# Substitutions in a nanobody designed against a DUF5071 protein

The target is a DUF5071 domain-containing protein from Flavobacterium.

Target sequence: MNNEDLIPRDKEDLDFIERLKNKSIIEIKEIIPRLLVWLQDGNWPQATPIMKYFQPHVNEIDSELVEILKGNDPSWKYHIINGLLKNSPAKLNENLIAVLRELAQNPSIADQEEEINLLSEEVLNDLE

Starting nanobody, numbered sequentially along the chain: EVQLVESGGGLVQAGGSLRLSCVASGITISSYAMAWYRQPPGNERDWVATILGRMTSYADSVKGRFTVSRDNAKNTLYLQMNSLEPEDTATYYCWDYRHRIWGQGTLVTVSS

Predicted structure:
């Protein structure tokens, strides 16, 4: 019941994983942003299980992902594209495809320095 | 140097309102993910609200009474607190998820 138990308490907390596995996206809708912030740095041990939880659900959380991908944190964008979108078993929906096209075609300088445009193009090419 | 400085706390009677501010320096808050936490006297910090881009979320205890917002031009995060209750008494902190930094806090005391 308490959504706080579904979020890592700190960089050493891995207990949330077993509780999160049993939840649907609609059940956790209010905490999706608080889980996705753990992907800002892919080096935290919490990042991988959170990525694995969200990978099959990328189309259900496209609004949150689009907000991140339109933002100003290229490292976060990298982990979203490389960890979630590239490795998702789901067929990406049009909202996700559209933002990937924008990143590929019109990257900011910061995005380009982190090769977000190249990664986006790679994912788009794999859809063909 | 990177700093978050909260202000706007004070003493208010139950049912009243306060608006807290968190001004960032040395960073741009346009990282899109920030939060408010609060620490009641003698207790741990509790999550209050998060903002991610245009999306907001709130702890159940404050839903409908508190609103988080930001003004990127002023590099400032806000917390509008309405219908305050004595249980809202705490030191309020802003938090930047990307840089993982806290402000120094601002005390809110709600008298019954």
């Amino acid at each position: 019941m308490n959504n706080e138990d579904l979020i890592p308490r700190d960089k050493e907390d891995l207990d949330f994983i077993e509780r999160l596995k049993n939840k649907s996206i609609i059940e956790i809708k209010e905490i999706i942003p608080r889980l996705l912030v753990w992907l800002q740095d892919g080096n935290w041990p919490q990042a991988t299980p959170i990525m694995k939880y969200f990978q099959p659900h990328v189309n259900e959380i496209d609004s949150e992902l689009v907000e991140i991908l339109k933002g100003n944190d290229p490292s976060w964008k990298y982990h979203i594209i490389n960890g979630l979108l590239k490795n998702s078993p789901a067929k990406l929906n049009e909202n996700l495809i559209a933002v990937l096209r924008e990143l590929a075609q019109n990257p900011s300088i910061a995005d380009q320095e982190e090769e977000i445009n190249l990664l986006s193009e790679e994912v788009l090419n794999d859809l063909e | 140097e990177v700093q978050l400085v909260e202000s706007g706390g004070g003493l208010v009677q139950a049912g009243g309102s306060l608006r807290l501010s968190c001004v960032a320096s040395g960073i741009t808050i346009s990282s899109y993910a920030m939060a408010w936490y609060r620490q009641p006297p003698g207790n741990e910090r509790d999550w209050v609200a998060t903002i991610l881009g245009r999306m907001t979320s709130y702890a159940d205890s404050v839903k409908g009474r508190f609103t988080v917002s930001r003004d990127n031009a002023k590099n400032t995060l806000y917390l509008q607190m309405n219908s305050l209750e004595p249980e809202d008494t705490a030191t309020y902190y802003c938090w930047d998820y990307r840089h993982r930094i806290w402000g120094q806090g601002t005390l809110v005391t709600v008298s019954s």

All structures and outcomes here are model-based predictions, untested by experiment.

## 1. S57A

S57, in the binder's CDR2, only grazes target E30. The S57A variant has been scored against the parent sequence, here the starting nanobody, and its predicted binding is far worse. No reliable bound arrangement emerges. Alanine removes a hydroxyl, but so faint a contact hardly explains the size of the loss. S57 stays.

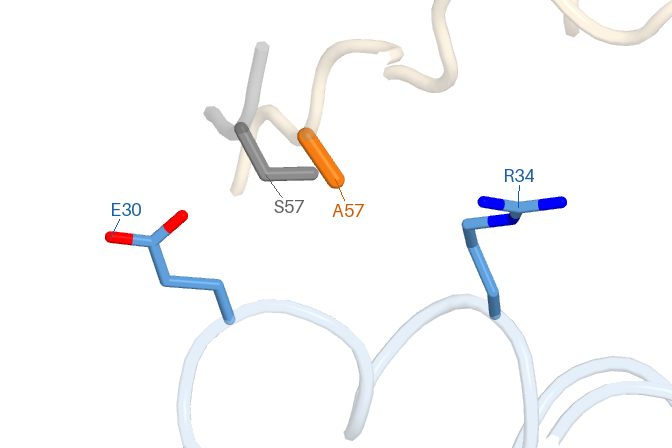
S57A near target E30 and R34, with the old side chain gray, the new one orange and target residues blue. Each close-up shows one of several predicted models, with close polar atoms joined by dashes; some don't hold up in repeat predictions, and the text doesn't count them.

## 2. R98Q

R98, in CDR3, lies against target Q40 and D73 and forms a salt bridge with the latter. For R98Q, predicted affinity is far lower than the parent's, and the complex becomes uncertain. Glutamine is shorter and neutral, so losing the charge pair is a likely cause. Arginine is kept.

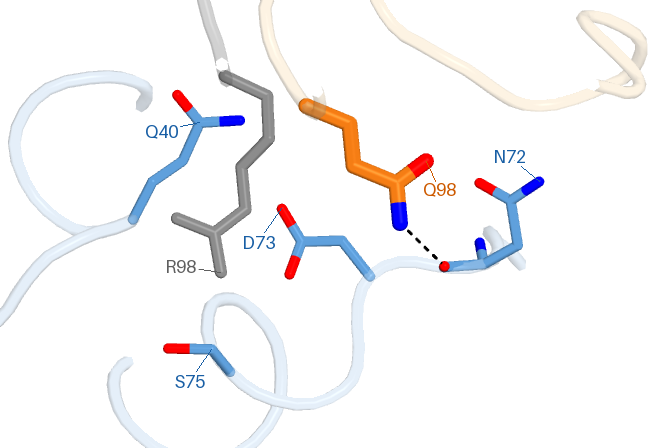
R98Q with target Q40, N72, D73 and S75.

## 3. Y97L

The neighboring CDR3 residue, Y97, rests on target V37. With Y97L, the binder is predicted to bind much more loosely, and it finds no dependable placement. Leucine might seem a natural partner for valine, but hydrophobicity alone apparently does not satisfy this site. The substitution is dropped.

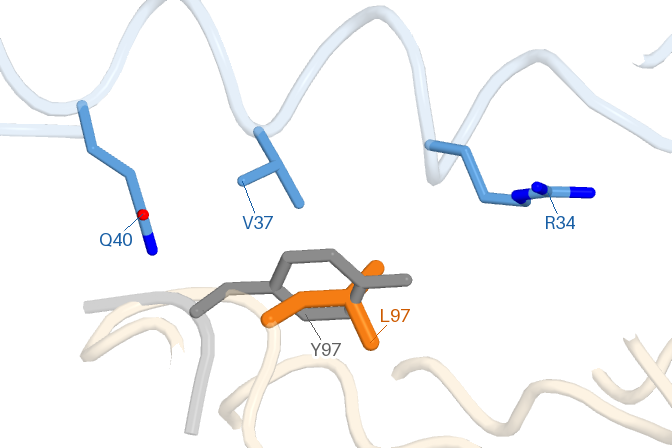
Y97L with target R34, V37 and Q40.

## 4. S30I and R98P

S30, in CDR1, brushes target N72, while R98 pairs with target D73. The double variant's predicted binding is judged far worse, with no trustworthy complex. Proline removes the charge and constrains the backbone, which could be enough, but its effect cannot be separated from that of S30I. Neither is kept.

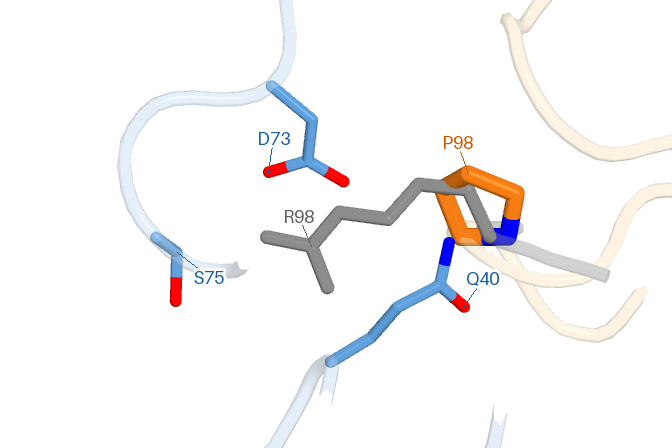
R98P with target Q40, D73 and S75.

## 5. G53H

G53, in CDR2, makes marginal contact with target E67. Predicted affinity for G53H is far lower, and the binder's position is unresolved. Glycine may allow a tight turn or close approach that a histidine ring prevents. The parent sequence stands.

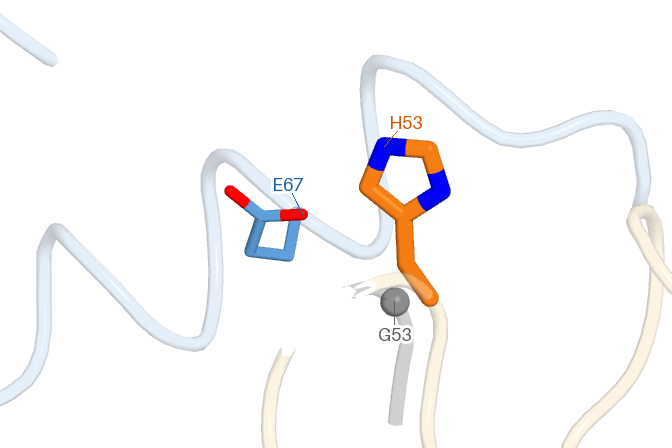
G53H beside target E67.

## 6. Y97S

This trial replaces the ring that leans on target V37 with a small polar side chain. The Y97S variant is predicted to bind about as tightly as the parent.

S97 still touches V37 and adds a hydrogen bond to target Q40. Binder R100 gains a hydrogen bond to the V37 backbone, and binder Y32 meets target D73. These contacts may offset the lost ring. With no clear gain, Y97 remains.

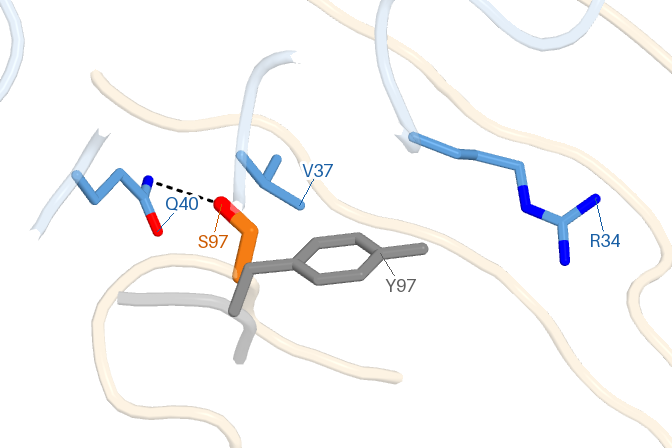
Y97S with target R34, V37 and Q40.

## 7. L52V

L52, in CDR2, nestles against a hydrophobic patch formed by target P33, I68 and W76. The L52V variant's predicted binding is judged worse. Valine keeps P33 and W76 but loses I68, while binder M55 trades target S63 for P33. The shorter side chain probably underfills the patch, and leucine stays.

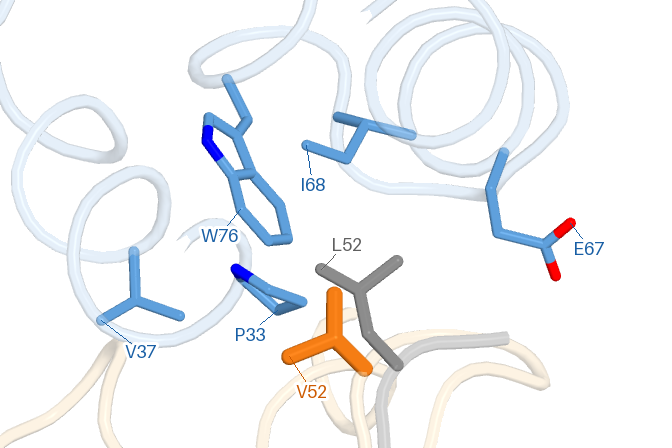
L52V with target P33, V37, E67, I68 and W76.

## 8. S30L

S30 has only its faint contact with target N72. For S30L, predicted affinity is higher, and this variant becomes the parent sequence.

L30 itself makes no consistent contact with the target. Instead, binder Y32 now lies against target E67 and hydrogen-bonds to its side chain and backbone. Binder M55 loses target S63, and binder R98 loses its packing against D73 but keeps the salt bridge. The benefit seems indirect, perhaps a change in how CDR1 sits.

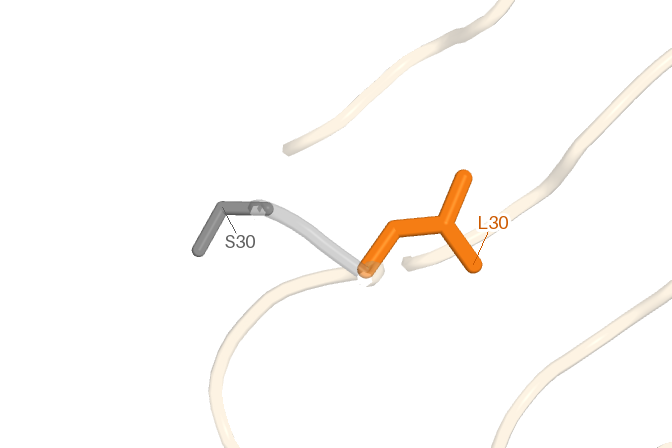
S30L, with the old binder laid onto the new pose and no target residue close enough to draw.

## 9. S57A

S57 still skims target E30 in the new parent, which carries L30. With S57A, the binder is predicted to bind more loosely. Alanine keeps the same slight contact, so the contacts do not explain the decline. Two unfavorable results suggest a role for the hydroxyl, and serine is retained.

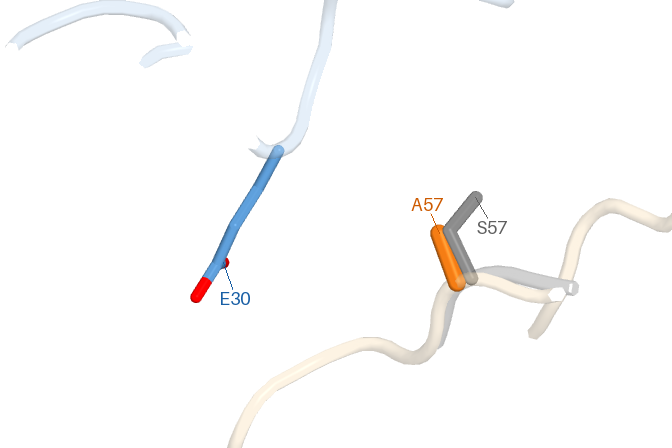
S57A beside target E30.

## 10. T50Y and Y97F

T50, in CDR2, touches target R34, and Y97 touches target V37. Scored against the parent, this pair gives far worse predicted binding and no well-defined complex. A larger residue at 50 could crowd the interface, or the hydroxyl at 97 could matter. The trial cannot distinguish these, and both substitutions are discarded.

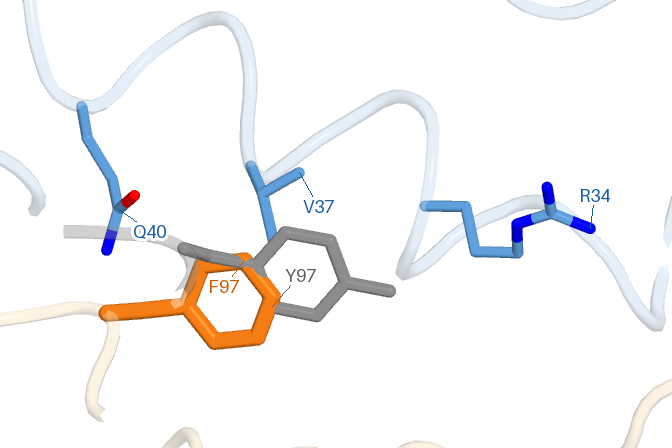
Y97F with target R34, V37 and Q40.

## 11. Y97N

Y97, still against target V37, is now exchanged for an amide. Predicted affinity for Y97N is higher, so N97 joins L30 in the parent sequence.

Asparagine preserves the V37 contact and hydrogen-bonds to both the V37 backbone and target Q40. The backbone of binder R98 also gains a hydrogen bond to Q40. An amide can donate and accept hydrogen bonds, which probably suits the polar groups around this valine.

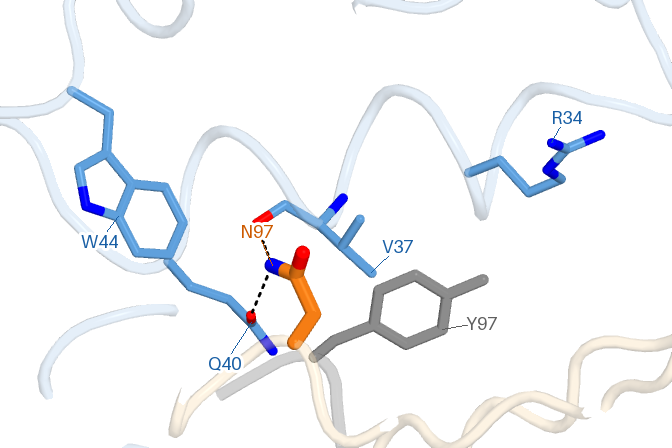
Y97N with target R34, V37, Q40 and W44.

## 12. R98H

R98 now combines its salt bridge to target D73 with packing and hydrogen bonds at target Q40. The R98H variant is predicted to bind far more loosely, and its placement is unreliable. Histidine is shorter and mostly uncharged at neutral pH, so it probably cannot serve both partners. R98 stays.

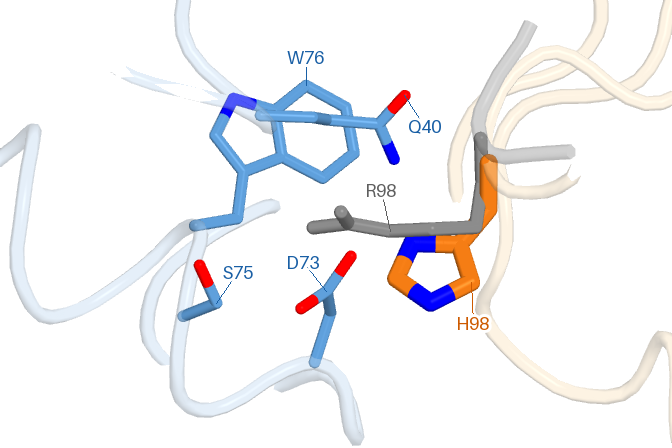
R98H with target Q40, D73, S75 and W76.

## 13. N97L

N97 hydrogen-bonds to target Q40 and the backbone of target V37. The N97L variant's predicted binding is judged far worse, with no convincing complex. Leucine is close to asparagine in size, but its side chain cannot form either bond, which points to polarity as the missing property. N97 is kept.

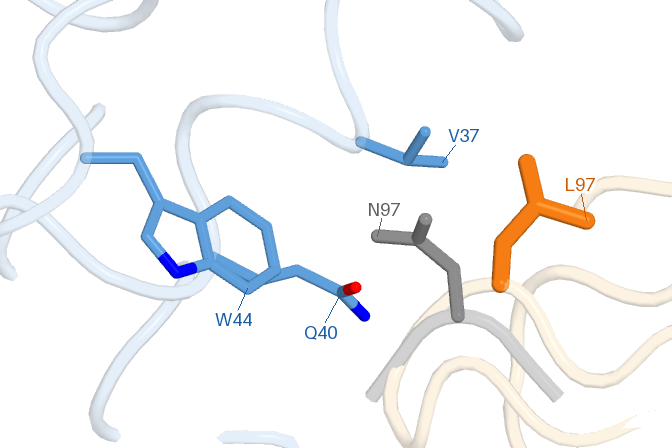
N97L with target V37, Q40 and W44.

## 14. Y32H and L52R

Binder Y32 hydrogen-bonds to target E67 and also touches G71 and W76. Binder L52 contacts target P33, E67, I68 and W76. For the double variant, predicted affinity is far lower and the docking is uncertain. A charge in the hydrophobic patch is plausibly costly, though Y32H may contribute. Neither goes forward.

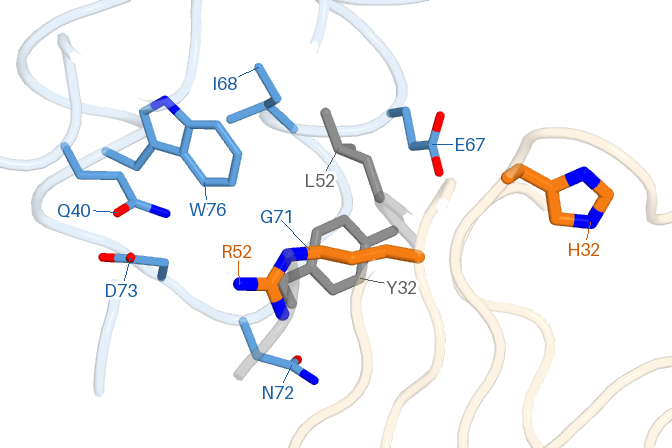
Y32H and L52R with target Q40, E67, I68, G71, N72, D73 and W76.

## 15. M55R and R98F

M55, in CDR2, lies along target E64 and E67, while R98 engages target Q40 and D73. With both substitutions, the binder is predicted to bind much more loosely and has no settled position. Arginine might complement the glutamates, but phenylalanine cannot form the D73 salt bridge. The separate effects are unknown, and the parent is unchanged.

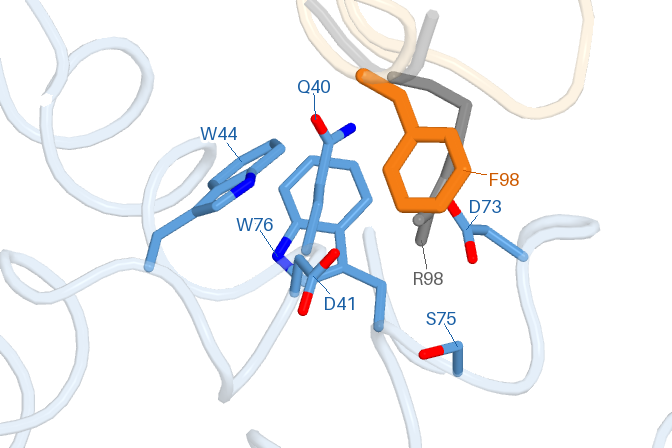
R98F, with the variant laid onto the earlier design's pose, near target Q40, D41, W44, D73, S75 and W76.

## 16. N97V

Here valine replaces the amide that bonds to target V37 and Q40. The N97V variant's predicted binding is judged far worse, and no reliable complex forms in the model. Tyrosine, serine and asparagine all carry a polar group, whereas leucine and valine do not, which may be the deciding difference. Asparagine remains.

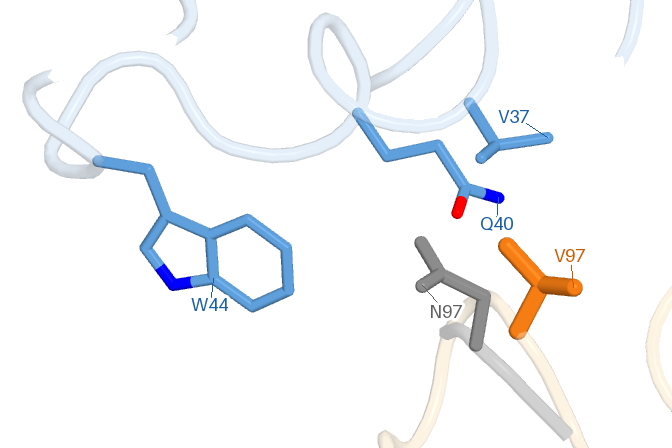
N97V with target V37, Q40 and W44.

## 17. L52N

L52 covers target P33, I68 and W76, with E67 alongside. Predicted affinity for L52N is far lower, and the bound arrangement is unclear. An amide here would likely shed water without finding enough hydrogen-bond partners in return. Leucine is retained.

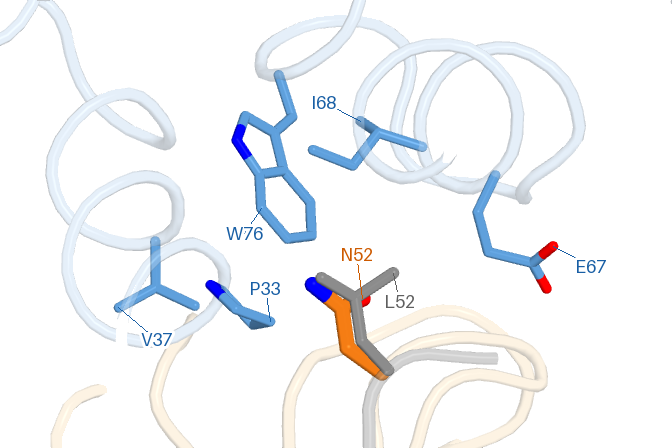
L52N, with the variant laid onto the earlier design's pose, near target P33, V37, E67, I68 and W76.

## 18. Y32N and M55I

Binder Y32 spans target E67, G71 and W76, hydrogen-bonding to E67, and binder M55 rests on target E64 and E67. With Y32N and M55I, the binder is predicted to bind far more tightly. Both enter the parent sequence.

N32 gives up the ring's packing but keeps a hydrogen bond to the E67 backbone, and its own backbone bonds to target N72. I55 touches target S63 as well as both glutamates. Elsewhere, binder L52 reaches E64, binder R54 settles against E67, and binder S57 hydrogen-bonds to the backbone of target E30. The more compact side chains may let CDR1 and CDR2 sit closer, but neither substitution can be credited alone.

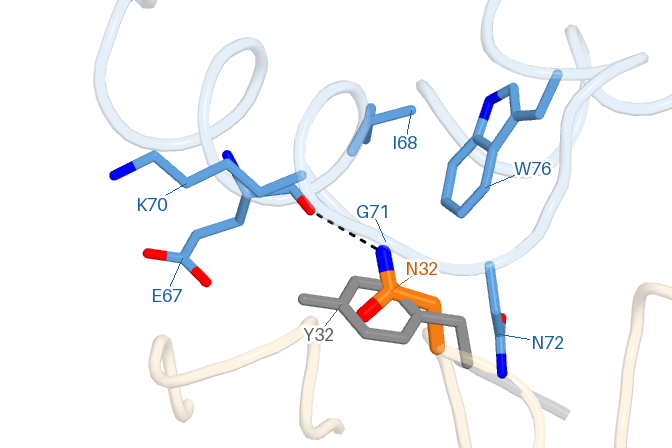
Y32N with target E67, I68, K70, G71, N72 and W76.

## 19. L52Y

L52 now contacts target P33, E64, E67, I68 and W76. The L52Y variant's predicted binding is judged far worse.

Tyrosine keeps most of these partners, exchanging E64 for V37, and binder N32, A33 and I55 gain packing contacts. However, binder L30 and N32 lose their hydrogen bonds to target N72, and N32 loses its bond to the E67 backbone. The larger ring probably displaces CDR1, at a cost that the added packing does not repay. L52 stays.

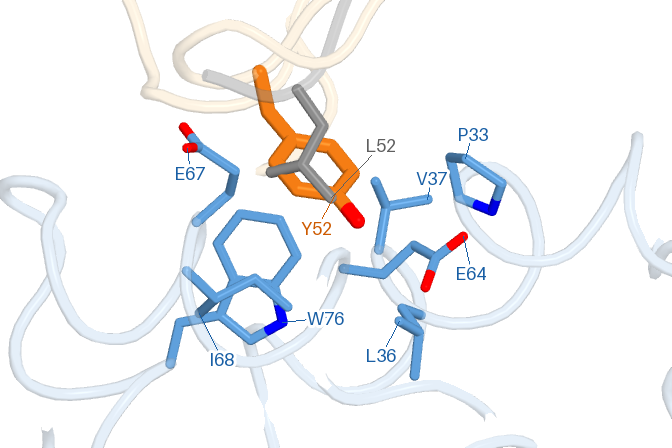
L52Y with target P33, L36, V37, E64, E67, I68 and W76.

## The best design and what the target wants

The best design carries S30L, Y32N, M55I and Y97N. It is predicted to bind far better than the starting nanobody, with a confidently modelled interface.

Final sequence: EVQLVESGGGLVQAGGSLRLSCVASGITILSNAMAWYRQPPGNERDWVATILGRITSYADSVKGRFTVSRDNAKNTLYLQMNSLEPEDTATYYCWDNRHRIWGQGTLVTVSS

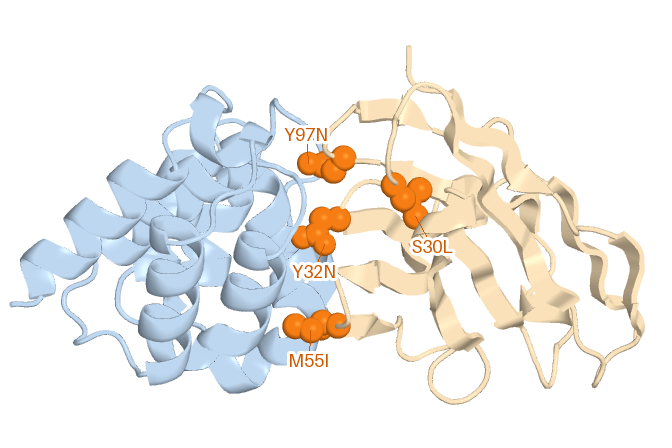
The final complex, with the target pale blue, the binder pale orange and side chains that differ from the start shown as orange spheres.

The predictions favor a medium-sized hydrophobic residue at binder position 52, against target P33, I68 and W76. Leucine outperforms the shorter valine, polar asparagine and bulky tyrosine. In CDR3, they favor asparagine at 97, bonding to target Q40 and the V37 backbone, and arginine at 98, reaching target Q40 and D73.

In CDR1, they favor L30 and N32, which anchor the loop to target N72 and, through N32, to the E67 backbone. The evidence for N32 is shared with I55, which lies along target S63, E64 and E67.

Several supporting contacts were never varied. Binder R54 and framework K63 form salt bridges with target E67 and E30, respectively. Binder A33, W47 and R100 rest against target W76, R34 and W44, in that order.

The predictions argue against leucine or valine at 97, replacing R98, changing the size or polarity of L52, and adding packing at the expense of CDR1's hydrogen bonds. They also favor keeping G53 and S57, where substitutions are costly even though the starting contacts look slight.